# Substitutions in a minibinder against a Ruminococcus rRNA methyltransferase

The target was 23S rRNA (guanine745-N1)-methyltransferase from Ruminococcus.

Target sequence: MSVFICPVCGQKLDISGNSYICPNRHSFDRAKSGYVNLLLSKHMGKTVHGDNKLMVQARRNFLGKGYYKPLCDALCSAVTEHFTGGTIIDAGCGEGYYTDAIIEQLKQRDIAAEVCGIDISKAAVEYCAKLCRGAELAVASVFHIPVADSSCDMLVTLFAPYCGEEFRRVLKKGGVMIMAIPSADHLWELKQAVYDTPYKNEVKPYELEGFEFIRAQKVTYNMELTSSEDIMALFSMTPYYYRTGRDQQERLANLDSLSTKADFELLVYRNI

Starting binder sequence: MKEIEEMLKEFYYELDFMENMEGWRELLANEFPKLLKELSKEFGMSPDEILDLSFREFIKLFEKLEKIVEEILKEEQ

The predicted pose of the binder on its target:
């Protein structure tokens, strides 16, 4: 039996051979890597531009070199502090860097878990399915999460859109949400290298409707990027990349190294 | 116009937080439908046509609207 529900009728899905099937005979093909696409056509554009495999590959390679490992370690610690078993969802799981780390940490701690993840990017979920063999994975929007009401003990969300209504819906009462956001100084030196008039991030108040705020943990450190490939991979992960001119991009591409701050806030909430 | 300026800033802030541009359509359609409507009105494109753009094409329209709003606000002083 799947953790996922049918995006058409809302009934629980069951895995039957190479398909996910609801009692109302809606059927969704299971990919060879094990994920299911539950994104309805009305929730995405028609273009194939959203499946940019090169952008996904660059992000995978950047994360795989460990540049965000301190955040990943802090996340895993927060998960094991607040999760004692049951169902955990990674909302916006991407290529599975954090999802895989969570699975391994829970396994090492002998904590029984049903781990699932969703992301809007089919290309990312494809990689996630190959990496995270212990997770049930779907292509879906965080604005329409294909998981039943009050079914998750924990929700983790990093670098994804926030949909409080859906996050509160899928979490059990008393369930825990862990969220990461950039803090004021995140990538400050990269921004200084690229923009003529760089600015700091504005960190909003932590309060979120329908959640009890438990705590914030800052994760702040310098990243030593040691190649132009790594610098450009990080830069391509930002909207700045798409707004800079060729001269600015060429200047950054000519750097052999860059020291820039990673500055995150790891936030813990309880669903009321 | 001030409201549009705020929506433009908030949308860009959310993109920056995501560190992944593949979610821009869902963000625009679900969290910023008023901004989508303003882009549609300003550039004579349906909402569906805007959501079919590549991110590179979209961000150019976004920048054009930013400039228009900035100029109008300067004139209003």
């Amino acid at each position: 039996m799947s953790v996922f529900i049918c995006p058409v009728c809302g009934q629980k899905l069951d895995i039957s051979g190479n398909s996910y099937i609801c009692p109302n005979r809606h059927s969704f093909d299971r990919a060879k890597s094990g994920y299911v696409n539950l994104l309805l056509s009305k929730h995405m554009g028609k273009t194939v531009h959203g499946d940019n495999k090169l952008m996904v590959q660059a992000r995978r390679n950047f994360l795989g070199k460990g540049y965000y490992k301190p955040l990943c370690d802090a996340l895993c610690s927060a998960v094991t502090e607040h999760f004692t078993g049951g169902t955990i969802i990674d909302a916006g799981c991407g290529e599975g860097y954090y999802t895989d780390a969570i699975i391994e940490q829970l396994k090492q701690r002998d904590i029984a878990a049903e781990v699932c993840g969703i992301d809007i990017s089919k290309a990312a979920v494809e990689y996630c399915a190959k990496l995270c063999r212990g997770a049930e994975l779907a292509v879906a929007s965080v604005f329409h999460i294909p998981v039943a009401d009050s079914s998750c003990d924990m929700l983790v969300t990093l670098f994804a859109p926030y949909c409080g209504e859906e996050f509160r819906r899928v979490l059990k009462k008393g369930g825990v949400m862990i969220m990461a956001i950039p803090s004021a100084d995140h990538l400050w030196e990269l921004k200084q290298a690229v923009y003529d008039t760089p600015y700091k991030n504005e960190v909003k108040p932590y309060e979120l409707e329908g959640f009890e705020f438990i705590r914030a943990q800052k994760v702040t450190y310098n990243m030593e990027l040691t190649s132009s490939e790594d610098i450009m991979a990080l830069f391509s992960m930002t909207p700045y990349y798409y707004r800079t001119g060729r001269d600015q991009q060429e200047r950054l591409a000519n750097l052999d190294s860059l020291s820039t701050k990673a500055d995150f806030e790891l936030l813990v909430y309880r669903n009321i | 116009m001030k409201e549009i300026e705020e929506m433009l800033k908030e949308f860009y802030y959310e993109l920056d937080f995501m560190e992944n541009m593949e979610g821009w359509r869902e963000l625009l359609a679900n969290e910023f439908p008023k901004l989508l409507k303003e882009l549609s009105k300003e550039f004579g494109m349906s909402p569906d046509e805007i959501l079919d753009l590549s991110f590179r094409e979209f961000i150019k329209l976004f920048e054009k609207l930013e400039k228009i709003v900035e100029e109008i606000l300067k004139e209003e002083q």

All structures, and all gains, losses and ties in binding, were computed rather than measured.

## Candidate 1

Glu26His+Glu66Arg had lower predicted affinity than the baseline, here the starting design. In helix 2, His26 still packed against target Ile120 and Phe143 and reached Met44, but traded a hydrogen bond to Ser141 for one to the His43 backbone. In helix 5, Arg66 gave up the glutamate's salt bridge to target Arg243, as expected from a charge reversal. Either change could have been responsible, and neither was kept.

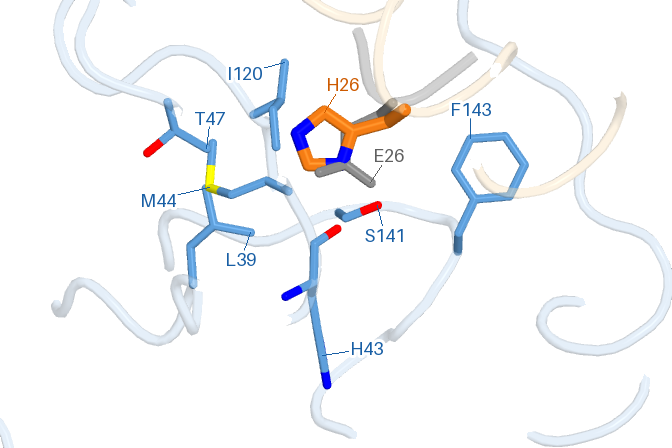
Glu26His near target His43, Met44, Ile120, Ser141 and Phe143, with the old side chain in gray, the new one in orange and target residues in blue. In every panel, a dashed line is a polar contact in that particular model; the text goes by what most predictions agree on, which may be fewer bonds.

## Candidate 2

Leu15Gln+Glu19Val appeared to hurt modelled binding severely. Leu15, in helix 1, had rested on target Pro239. Glu19, in the following loop, had hydrogen-bonded to target Tyr68 and His186 and packed on Met237, and a valine side chain cannot make such bonds. The complex could not be modelled reliably, so the new contacts were unknown. The baseline stayed.

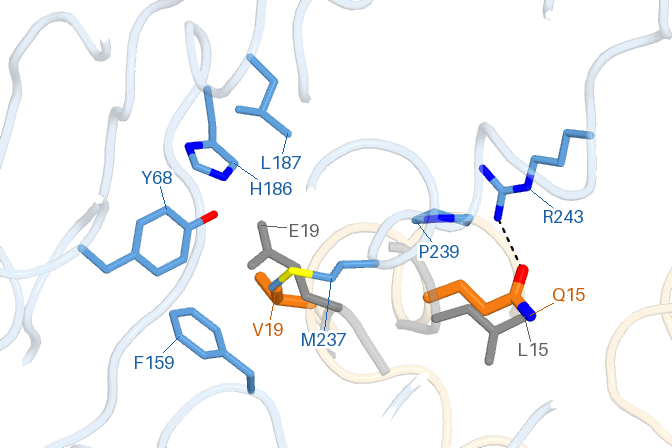
Leu15Gln+Glu19Val with target Tyr68, His186, Met237 and Pro239.

## Candidate 3

Introduced into the baseline, Phe17Asn+Ser54Asp produced a predicted gain in binding. Asn17, at the end of helix 1, kept the contact with target Pro182 and added Ile181. Asp54, in the loop before helix 5, lay against target His49 as serine had.

Elsewhere, binder Glu10 formed a salt bridge with target Lys204, and binder Glu19 gained a backbone hydrogen bond to target Phe159 while losing its bond to Tyr68. Binder Asp16 lost its salt bridge to target Lys191. The smaller residue at 17 may have let the adjoining loop settle differently, though neither substitution was tested alone. This became the baseline.

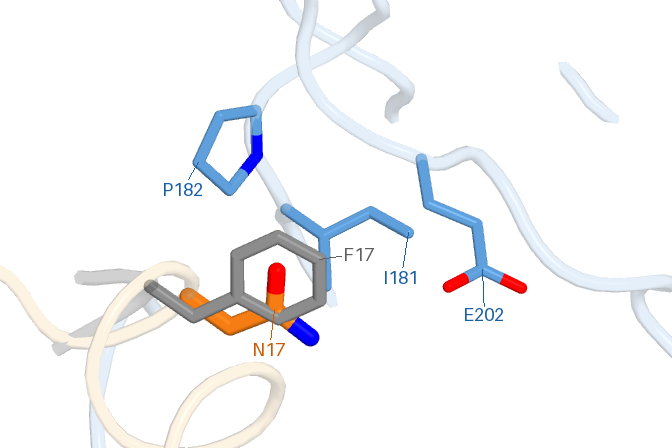
Phe17Asn beside target Ile181, Pro182 and Glu202.

## Candidate 4

Ala29Met+Asp48Glu was evaluated, and the computed verdict was neutral. The longer Met29, in helix 2, only grazed target His43, while position 48, in helix 4, had no lasting target contact with either acid. Both seemed too peripheral to matter, and neither was adopted.

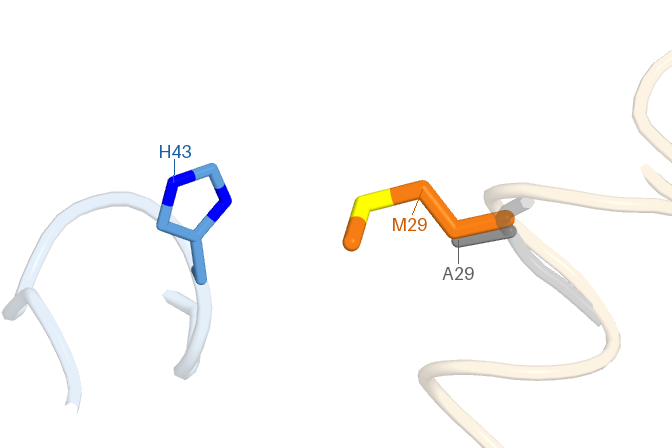
Ala29Met and target His43.

## Candidate 5

For Glu19Pro+Asp52Pro, predicted affinity was far below the baseline. Glu19 had packed against target Arg59, Phe159 and Met237, with a backbone hydrogen bond to Phe159. Asp52, in helix 4, had hydrogen-bonded to target Thr47. Proline lacks an amide hydrogen and restricts the backbone, so it could have disturbed the loop, the helix or both. No dependable binding arrangement emerged to settle this, and the pair was dropped.

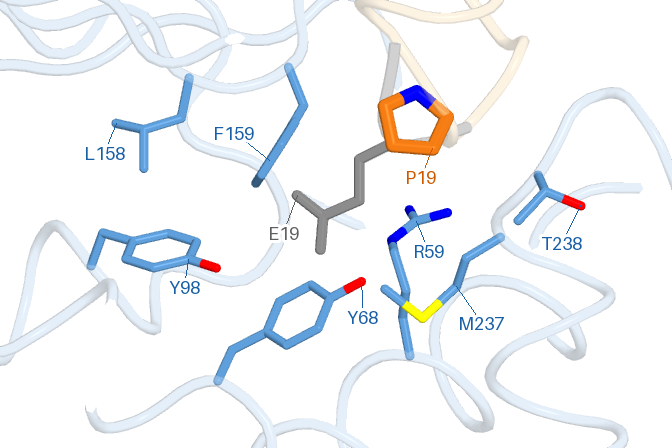
Glu19Pro among target Arg59, Tyr68, Phe159 and Met237.

## Candidate 6

Asp48Glu+Glu63Asp looked binding-neutral in the prediction. Position 48 again stayed clear of the target. In helix 5, the shorter Asp63 stopped packing against target Arg243 but preserved the salt bridge, suggesting that the extra length of glutamate was dispensable. The baseline was unchanged.

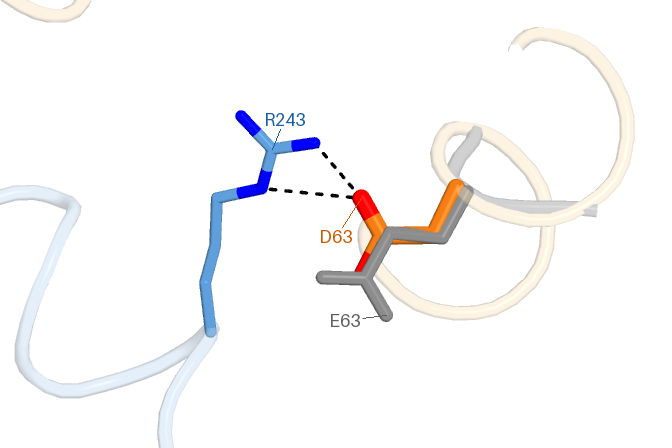
Glu63Asp next to target Arg243.

## Candidate 7

Adding Tyr12His+Met21Phe to the baseline improved predicted binding. His12, in helix 1, stayed against target Arg243 and exchanged Pro239 for Tyr199. In the loop, Met21 had packed on target Pro239 and Tyr242, and Phe21 extended this to Met237 and Thr238. A broad, rigid ring plausibly covered this largely nonpolar patch better, although His12 may also have contributed.

Binder Glu19 also regained its hydrogen bond to target Tyr68, while binder Asp16 lost its bond to Tyr240. Both substitutions were carried into the new baseline.

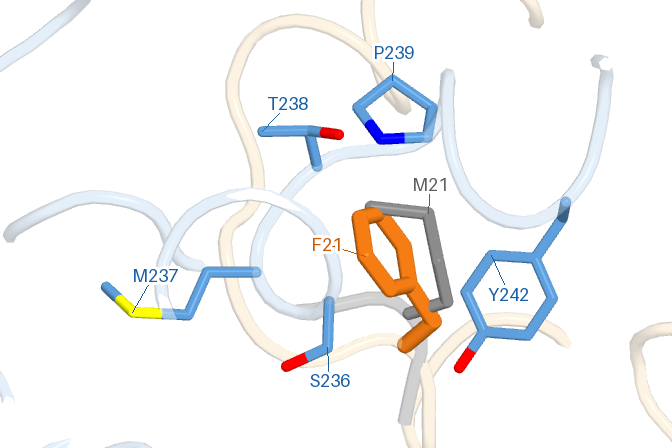
Met21Phe with target Met237, Thr238, Pro239 and Tyr242.

## Candidate 8

The computed verdict on Tyr13His+Leu27Asn was a loss. His13, in helix 1, still touched target Lys204, and Asn27, in helix 2, still touched Phe143, so the direct contacts explained little. A polar amide may have been a poorer partner than leucine for that aromatic ring. Binder Phe21 also lost contact with target Met237. The pair was set aside.

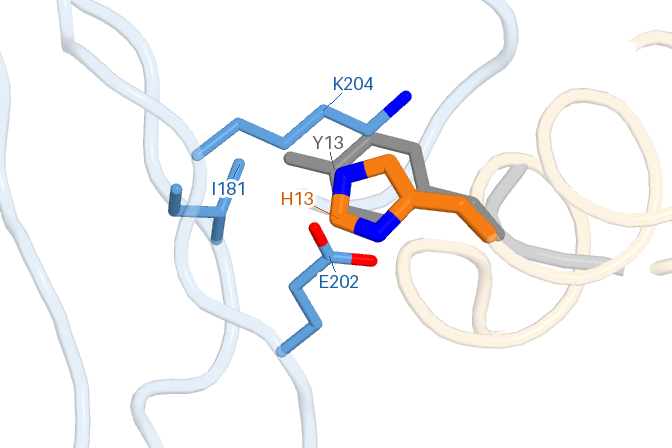
Tyr13His near target Ile181, Glu202 and Lys204.

## Candidate 9

Asp52Glu+Asp54Glu had a predicted affinity similar to the baseline. Position 52 traded a hydrogen bond with target His43 for one to the Lys46 backbone, and position 54 moved from Lys46 to His49. This target loop apparently offered alternative partners to the longer acids, with no net benefit. The aspartates were retained.

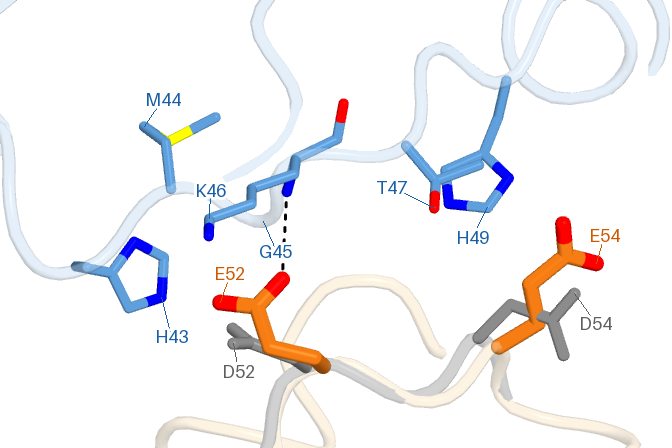
Asp52Glu+Asp54Glu along the target loop containing His43, Lys46 and His49.

## Candidate 10

Leu15Glu+Glu22Asn seemed to weaken modelled binding. Glu15 packed on target Pro239 and added a salt bridge to Arg243. In the loop, however, Glu22 had hydrogen-bonded to target Asn52 and Ser121, whereas the shorter, uncharged Asn22 only brushed Ser121 and its surroundings. Binder Glu19 also lost its bond to target Tyr68. These losses probably outweighed the new salt bridge, and the baseline stood.

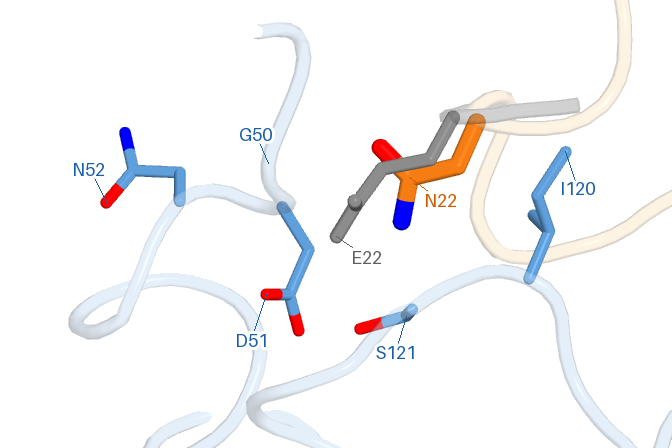
Glu22Asn with target Gly50, Asp51, Asn52, Ile120 and Ser121.

## Candidate 11

Placed in the baseline, Asn30His+Asp48Glu produced no net change in predicted binding. His30, in helix 2, packed on target Phe143 as asparagine had. Asp48 touched target His43 in this baseline, and Glu48 lost that contact at no evident cost. Neither substitution was kept.

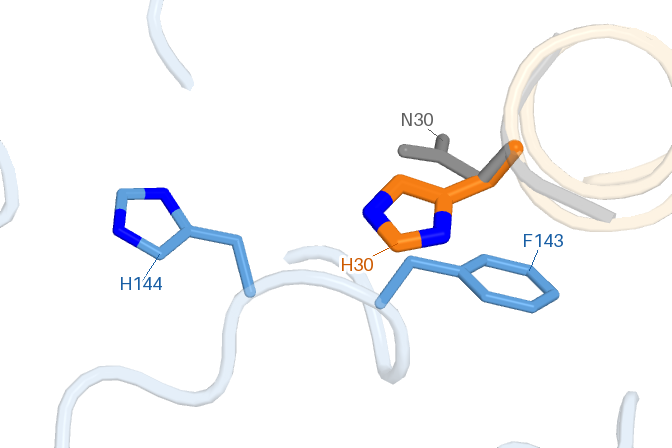
Asn30His beside target Phe143 and His144.

## Candidate 12

Leu8Val+Leu15Ile came out neutral in the calculation. Position 8, in helix 1, had no stable target contact before or after. Ile15 skimmed target Pro239 as leucine had, and just reached Arg243. That arginine swapped its salt bridge with binder Glu63 for one with binder Asp16, which may have been an even exchange. The baseline remained.

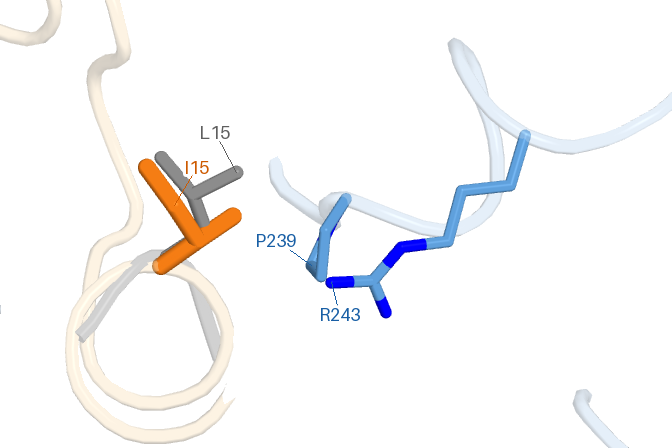
Leu15Ile near target Pro239 and Arg243.

## Candidate 13

Predicted affinity for Glu14Gln+Glu63Met was level with the baseline. Position 14, in helix 1, made only glancing contact with target Tyr162 either way. Met63 packed on target Arg243 without a salt bridge, so that charge pair seemed expendable, perhaps because binder Glu66 still paired with the arginine. The candidate was not carried forward.

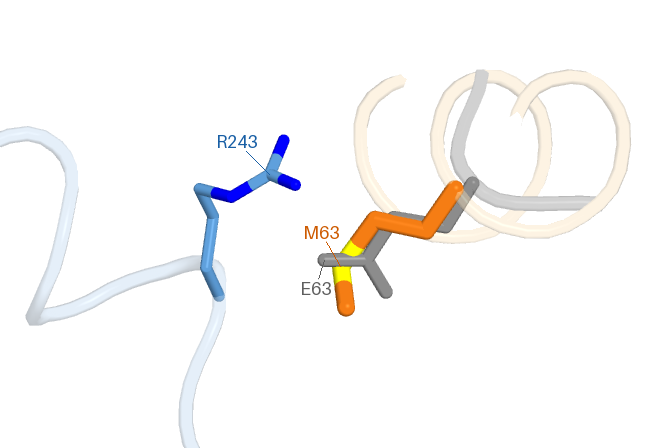
Glu63Met and target Arg243.

## Candidate 14

Glu19Ile+Leu53Asp appeared to damage modelled binding heavily. Ile19 still packed on target Phe159 and Met237, but lost the hydrogen bonds to Tyr68 and the Phe159 backbone. Loop residue Leu53 had lightly touched target Gly45 and Lys46, and Asp53 made no steady contact. Binder Glu22 also ended up close to the like-charged target Asp119. Packing alone seemed insufficient at position 19, though the charge introduced at 53 may have shared the blame. The pair was discarded.

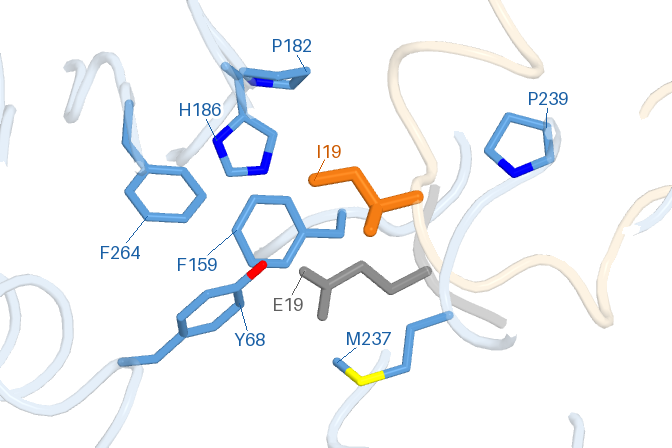
Glu19Ile among target Tyr68, Phe159, His186 and Met237.

## Final design

Candidate 7 was the best overall, carrying Tyr12His+Phe17Asn+Met21Phe+Ser54Asp. It was predicted to bind better than the starting design, and its interface was modelled with confidence.

Final binder sequence: MKEIEEMLKEFHYELDNMENFEGWRELLANEFPKLLKELSKEFGMSPDEILDLDFREFIKLFEKLEKIVEEILKEEQ

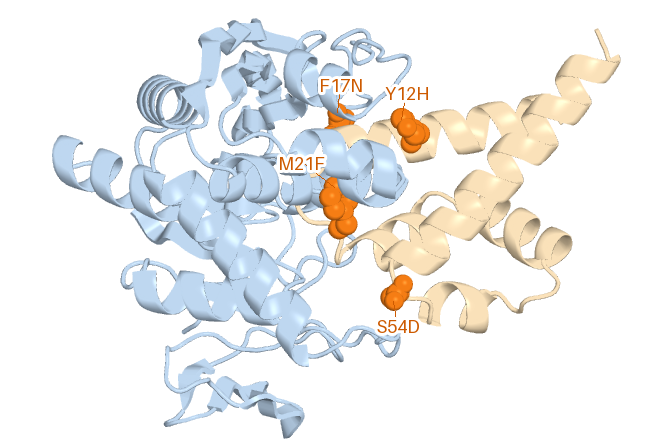
The final complex, with the target in pale blue, the binder in pale orange and side chains that differ from the start as orange spheres.

## What the predictions favor

The predictions favored a binder anchored by the loop after helix 1. There, Glu19 hydrogen-bonded to target Tyr68 and the Phe159 backbone, aromatic Phe21 covered target Met237 to Pro239 and Tyr242, and Glu22 offered a long acidic side chain to target Asn52 and Ser121. Every candidate replacing Glu19 fell sharply, although each also carried a second substitution.

Around this loop, the favored design placed His12 against target Tyr199 and Arg243, and a small polar Asn17 against target Ile181 and Pro182. Binder Glu26 hydrogen-bonded to target Ser41 and Ser141, and nonpolar Leu27 met target Phe143. From helix 5, Phe55, Arg56 and Ile59 packed on target Tyr242, while Glu63 and Glu66 paired with target Arg243. Binder positions 8, 14, 29, 30, 48 and 63 tolerated the changes tried, as did isoleucine at 15 and glutamate at 52 and 54.

On this evidence from paired substitutions, the changes to avoid were nonpolar residues or proline at 19, a shorter neutral residue at 22, a polar residue at 27 and a positive charge at 66. Their partner changes, particularly histidine at 13 or 26, proline at 52 and aspartate at 53, also remained suspect.